# Shaping a Minibinder Against Excisionase

A proline set in a helix, with leucine, valine and isoleucine side chains and scattered charges nearby, marked the binding site on excisionase. The structures and binding effects described here were computed, not measured in a laboratory.

Target sequence: MTTTAVFVSDAEVEFDPTLLALTVEEAARRLCVGRTTMYALIRDGAVETVPIGRLRRVPVKAISAYLDAHMHSRPKSAA

Starting minibinder: HNEYGLSREDMRTINRFIREAMRALARGDRREIERIMRRATRWIERRARRRPEEADALKGMNRIIRYYFLQ

Predicted complex (target, then binder):
């Protein structure tokens, strides 16, 4: 399984530029939020997007940055 | 043209830069990543001048790539 993923990632999947940026729908799925909430996060600047022509994309690292901020903000609830 | 509005030729060139940078990242070779990003940015700036209808898409792609590899 991990070996099979390495074989696929040697191909073109890991180097496809669509893997560096997500659609808004894909970003919402990774954050486990609905579409309306995702657009609010984008409007408020909590998740950065980049316009590319007529399209809007969410850099993968913008998702990671959001999750890291919320994980660091979470330790009080874990107590 | 693709979903971003970039020609297949331009996407192939961009994918080549990304693959080089991914390999350098896997080695932890930060100087090589910076060198690759400099070459990619230079190519993108020239291409955007020659193809103004692609310029916004090229700029957006460069920003995504830099976001990933330099931060």
């Amino acid at each position: 399984m991990t070996t099979t993923a390495v074989f696929v990632s040697d191909a073109e999947v890991e180097f496809d530029p669509t893997l560096l940026a997500l659609t808004v729908e894909e970003a919402a799925r990774r954050l486990c939020v609905g579409r309306t909430t995702m657009y609010a996060l984008i409007r408020d600047g909590a998740v950065e997007t980049v316009p590319i022509g007529r399209l809007r994309r969410v850099p993968v690292k913008a998702i990671s940055a959001y999750l890291d901020a919320h994980m660091h903000s979470r330790p009080k609830s874990a107590a | 043209h693709n979903e971003y509005g970039l020609s297949r030729e331009d996407m192939r060139t961009i994918n080549r830069f990304i693959r080089e940078a991914m390999r350098a990242l896997a080695r932890g070779d930060r100087r090589e990543i910076e060198r690759i990003m400099r070459r990619a940015t230079r190519w993108i700036e020239r291409r955007a001048r020659r193809r103004p209808e692609e310029a916004d898409a090229l700029k957006g792609m460069n920003r995504i790539i830099r976001y990933y590899f330099l931060q």

The binder met the target through its N-terminal loop and its first and third helices. Each candidate was made from, and compared with, the best design so far, called the incumbent. All mutations were in the binder.

## 1. I64F

Binder Ile64, in helix 3, lay against target Leu20, Ala21, Val50 and Ile52. I64F probably impaired predicted binding, and the starting design remained the incumbent. No reliable pose emerged; the larger ring may have fitted poorly in this version of the interface.

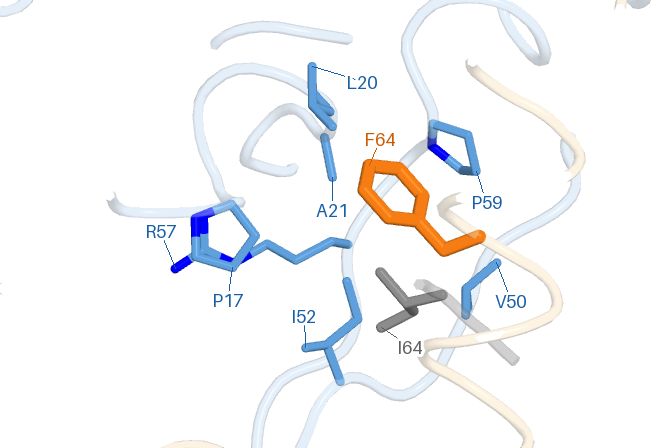
I64F near target Leu20, Ala21, Val50 and Ile52, with the old side chain gray, the new one orange and target residues blue. In every panel, a dashed line is a polar contact in that particular model; the description keeps to bonds found in a majority of the models.

## 2. E3L and M11P

Binder Glu3 touched target Leu55 and formed a salt bridge with Arg57, while binder Met11 met target Pro17. The pair was predicted to be detrimental and was discarded. The complex was uncertain, but leucine cannot form a salt bridge, and proline could have disturbed helix 1.

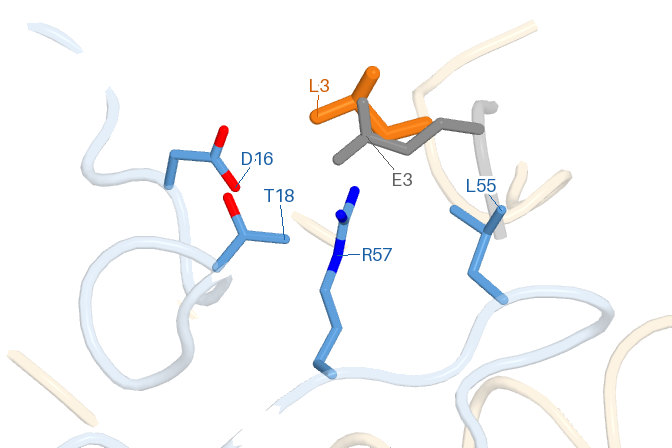
E3L near target Leu55 and Arg57.

## 3. E3Y, R63S and F69L

Binder Glu3 paired with target Arg57, binder Arg63 rested on target Val50, and binder Phe69 had no lasting contact. The combination was computed to reduce affinity and was dropped. It gave no dependable pose, and the lost charge pair was only one possible cause.

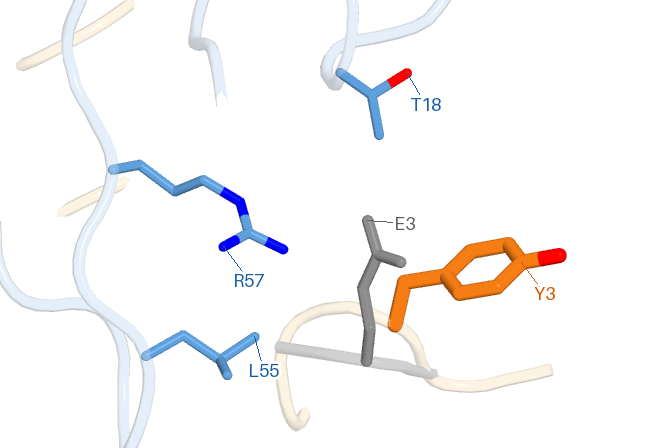
E3Y, overlaid on the earlier pose, near target Leu55 and Arg57.

## 4. R19F and I64R

Binder Arg19 grazed target Phe15, and binder Ile64 occupied the patch around target Leu20. Predicted recognition was far poorer, so the incumbent stayed. Although the binder could not be placed confidently, a charged arginine among nonpolar side chains was a plausible liability.

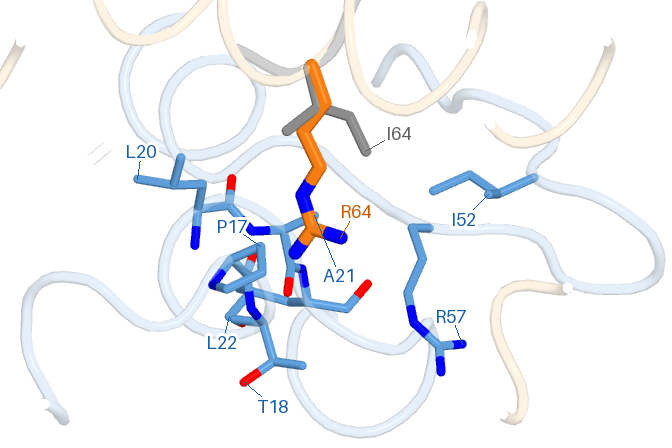
I64R, overlaid on the earlier pose, near target Leu20, Ala21 and Ile52.

## 5. E3P, M61W and Y67R

Binder Glu3 paired with target Arg57, and binder Met61 touched target Pro17. Binder Tyr67 hydrogen-bonded to target Glu48 and lay against Pro59, Lys61 and Ala62. The candidate was expected to lose affinity and was set aside. With three contact sites altered and no trustworthy pose, no single mutation could be blamed.

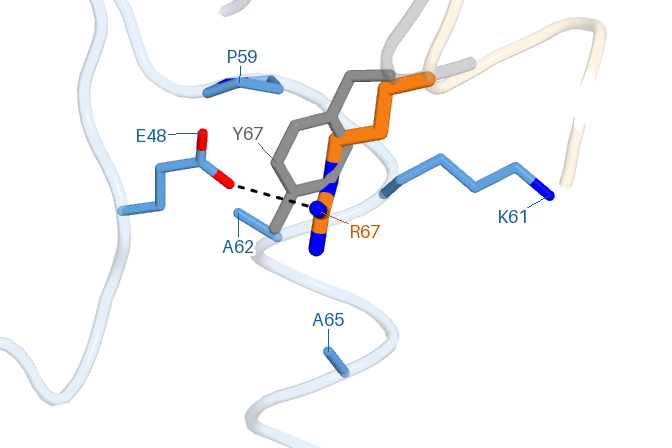
Y67R near target Glu48, Pro59, Lys61 and Ala62.

## 6. N15R and Y68H

Binder Asn15 only brushed target Phe15, Asp16 and Pro17. Binder Tyr68 contacted target Leu20 and Lys61, with a backbone hydrogen bond to the latter. The pair appeared to improve modelled binding and became the incumbent.

Binder Arg15 lay along target Glu14, Asp16 and Pro17, forming a salt bridge with Asp16, while His68 preserved the tyrosine's contacts. Binder Ile14 also reached target Pro17, and binder Ile64 reached target Pro59. A long cation plausibly suited this acidic stretch, although neither mutation was tested alone.

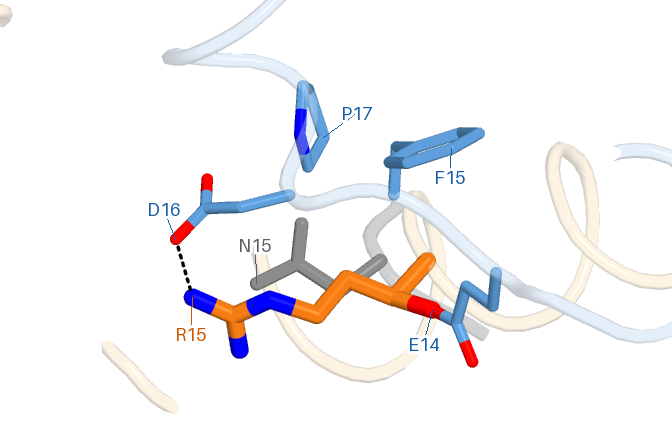
N15R near target Glu14, Phe15, Asp16 and Pro17.

## 7. L25E

Binder Leu25, in helix 1, had no persistent target contact. L25E probably made no difference to predicted binding and was not adopted. The glutamate only skimmed target Lys61, perhaps too loosely to benefit from its opposite charge, and binder Arg15 lost touch with target Glu14.

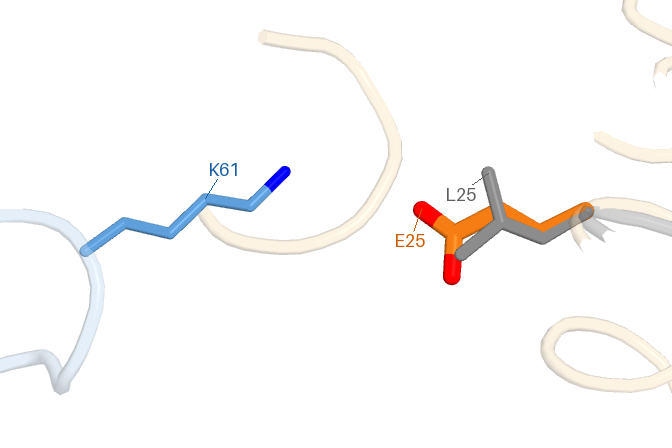
L25E near target Lys61, with the old binder overlaid on the new pose.

## 8. R19K, I64T and Y67F

Binder Arg19 now formed a salt bridge with target Glu14. Binder Ile64 covered the target's Leu20 patch, and binder Tyr67 spanned target Glu48, Pro59, Lys61 and Ala62. The set was predicted to be strongly detrimental and was rejected. No reliable complex emerged; the smaller, more polar threonine may have covered the patch poorly.

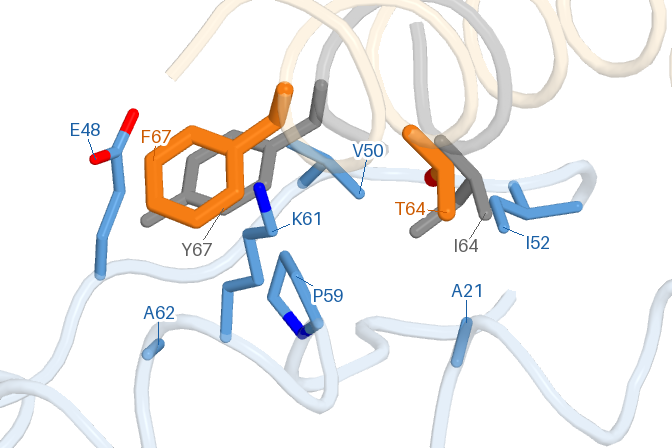
I64T and Y67F near target Ala21, Glu48, Val50, Ile52 and Pro59.

## 9. I14L

Binder Ile14 rested on target Pro17. I14L was computed to enhance affinity and was carried forward. The leucine held no consistent target contact, so the interface did not explain the gain. Leucine's greater preference for helices may have steadied helix 1.

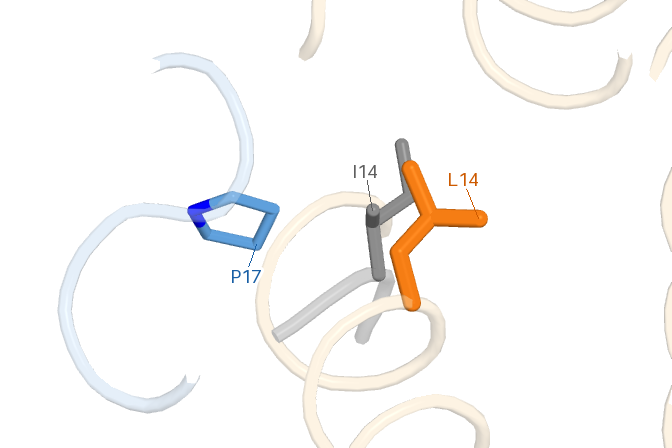
I14L near target Pro17.

## 10. R47E and M61F

Binder Arg47, in helix 2, made no sustained contact, while binder Met61 touched target Pro17 and Ile52. Predicted recognition was better, and both mutations were kept.

Binder Glu47 stayed out of the interface, but Phe61 added target Thr18 to the methionine's partners, and binder Arg15 regained its bridge to target Asp16. The flat ring may have filled the space better, though a contribution from the charge reversal could not be excluded.

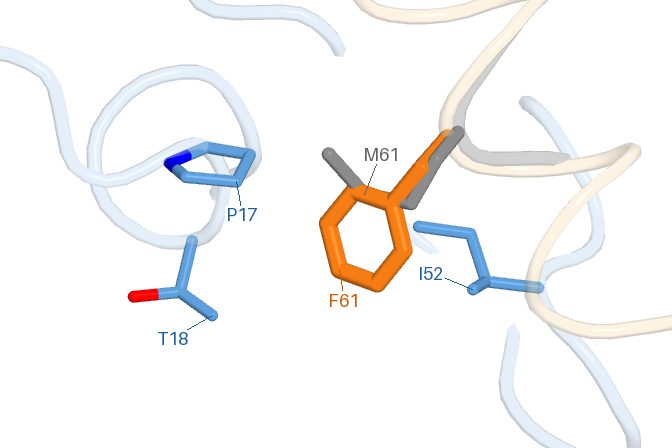
M61F near target Pro17, Thr18 and Ile52.

## 11. R19K, Y67Q and Q71I

Binder Arg19 lay on target Phe15, binder Tyr67 spanned target Glu48 to Ala62, and binder Gln71 touched target Lys61. The candidate was expected to roughly keep the incumbent's affinity and did not replace it.

Binder Lys19 retained its partner, Ile71 made no stable contact, and His68 lost its backbone hydrogen bond. Gln67 still touched target Pro59 and hydrogen-bonded to Glu48, which perhaps offset the reduced packing.

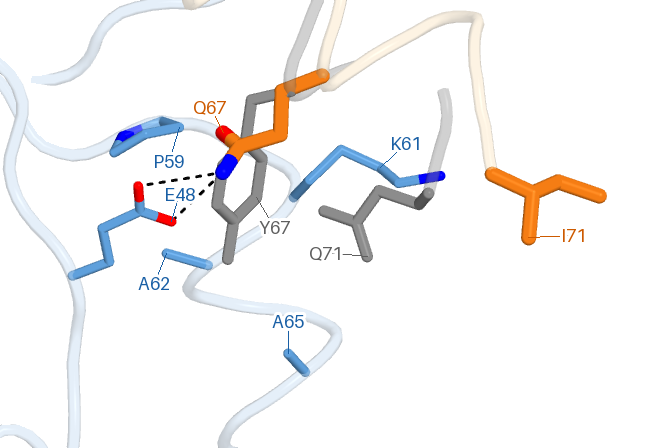
Y67Q and Q71I near target Glu48, Pro59, Lys61 and Ala62.

## 12. R15F

Binder Arg15 contacted target Glu12 and formed a salt bridge with Asp16. R15F appeared to impair modelled binding severely and was discarded. The new ring touched the target's Phe15 but left both acidic residues. This single mutation suggested that aromatic packing could not replace a positive charge here.

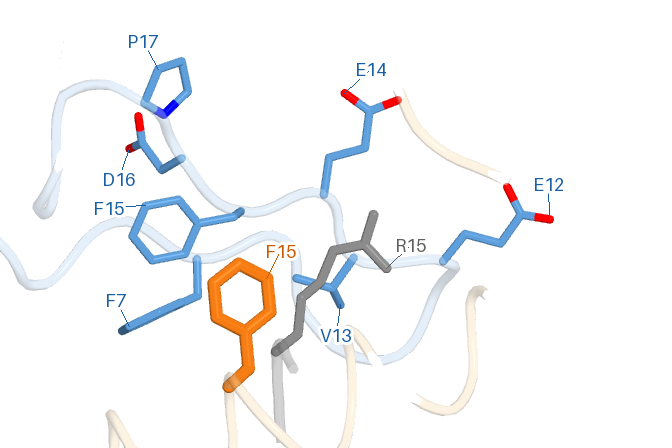
R15F near target Glu12, Phe15, Asp16 and Pro17.

## 13. L25E, I64F and I65M

Binder Leu25 and Ile65 had no regular partners, while binder Ile64 touched target Leu20, Ala21, Val50, Ile52 and Pro59. Together the mutations probably improved predicted binding, and the candidate became the incumbent.

Binder Glu25 formed a salt bridge with target Lys61. Binder Phe64 kept target Leu20, Ala21 and Pro59 but released Val50 and Ile52, while binder Met65 stayed uninvolved. Binder Met11 shifted from target Pro17 to Thr18. Alone, in earlier designs, I64F had been unfavorable and L25E neutral, so the surrounding mutations may have allowed a slightly different seating.

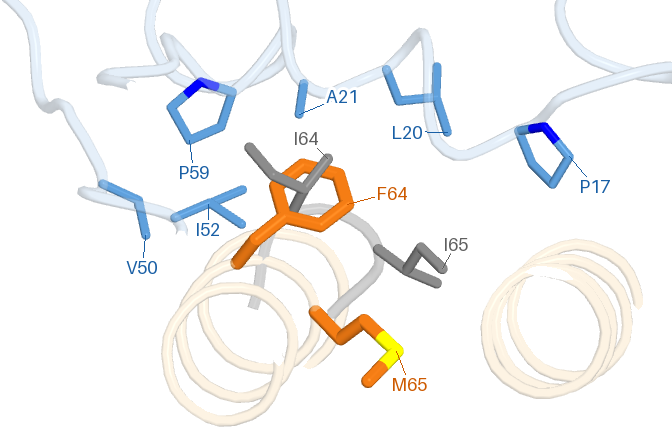
I64F and I65M near target Leu20, Ala21, Val50, Ile52 and Pro59.

## 14. F61M and H68Y

Binder Phe61 contacted target Thr18 and Ile52, and binder His68 met target Leu20 and Lys61. Restoring both original residues was predicted to be highly detrimental, and the incumbent stood.

Binder Tyr68 reproduced the histidine's contacts, but Met61 exchanged target Thr18 for Pro17. Binder Met11 and Ile18 also left target Thr18, and binder Arg15 left target Asp16. The pair may thus have helped position helix 1, though their roles could not be separated.

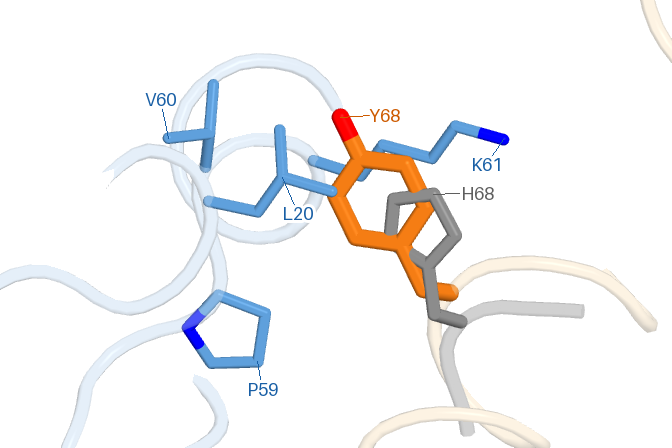
H68Y near target Leu20, Pro59, Val60 and Lys61.

## 15. R63P and Y67W

Binder Arg63 lightly touched target Val50 and Pro51, and binder Tyr67 lay across target Glu48, Pro59, Lys61 and Ala62. The pair was computed to reduce affinity sharply and was dropped. The pose was unresolved; proline may have distorted helix 3, or tryptophan may have been too bulky.

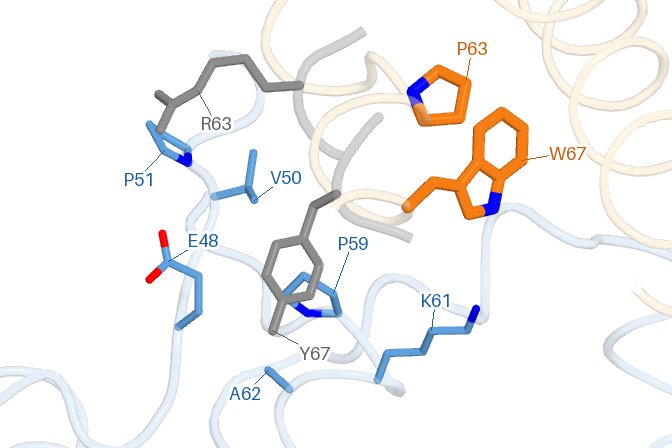
Y67W and R63P, overlaid on the earlier pose, near target Glu48, Val50, Pro51 and Pro59.

## 16. M22F and Y67F

Binder Met22 rested on target Leu20, and binder Tyr67 again met target Glu48, Pro59, Lys61 and Ala62. Predicted recognition was poorer, and the incumbent was retained. Binder Phe22 added target Val13, and binder Phe67 kept all the tyrosine's partners, so the contacts did not explain the decline. Losing a hydroxyl near target Glu48 was one possibility.

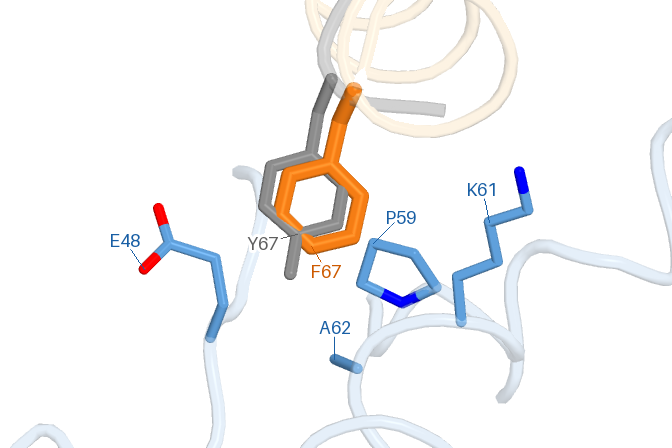
Y67F near target Glu48, Pro59, Lys61 and Ala62.

## What the target favored

Candidate 13 was the best overall, with a confidently modelled interface and far better predicted binding than the start. It carried I14L, N15R, L25E, R47E, M61F, I64F, I65M and Y68H.

Final minibinder: HNEYGLSREDMRTLRRFIREAMRAEARGDRREIERIMRRATRWIEREARRRPEEADALKGFNRFMRYHFLQ

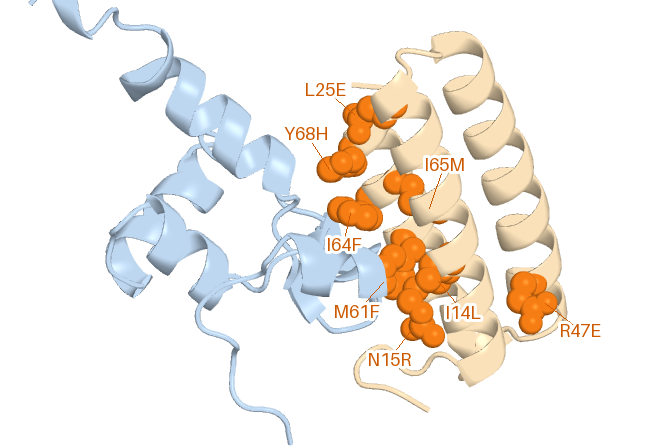
The final complex, with the target pale blue, the binder pale orange and side chains that differ from the start as orange spheres.

The predictions favored a nonpolar center on helix 3: binder Phe61 against target Thr18 and Ile52, and binder Phe64 against target Leu20, Ala21 and Pro59, although Phe64 succeeded only alongside other mutations. Binder Met11, Ile18 and Met22 extended this surface from helix 1, and Tyr4 lay on target Ile52, Leu55 and Arg57.

Around that center, the models favored complementary charges: binder Arg15 near target Asp16, binder Glu3 at target Arg57, and binder Glu25 at target Lys61. Arg15 had the clearest support, even though its salt bridge was absent from the final model. Binder position 67 appeared to suit a hydrogen-bond donor near target Glu48, either tyrosine or glutamine, and position 68 a histidine beside target Leu20 and Lys61.

The predictions disfavored phenylalanine at binder position 15. Less conclusively, since these changes always came with others, they also disfavored polar or charged residues at position 64, loss of Glu3, and proline within the contacting helices.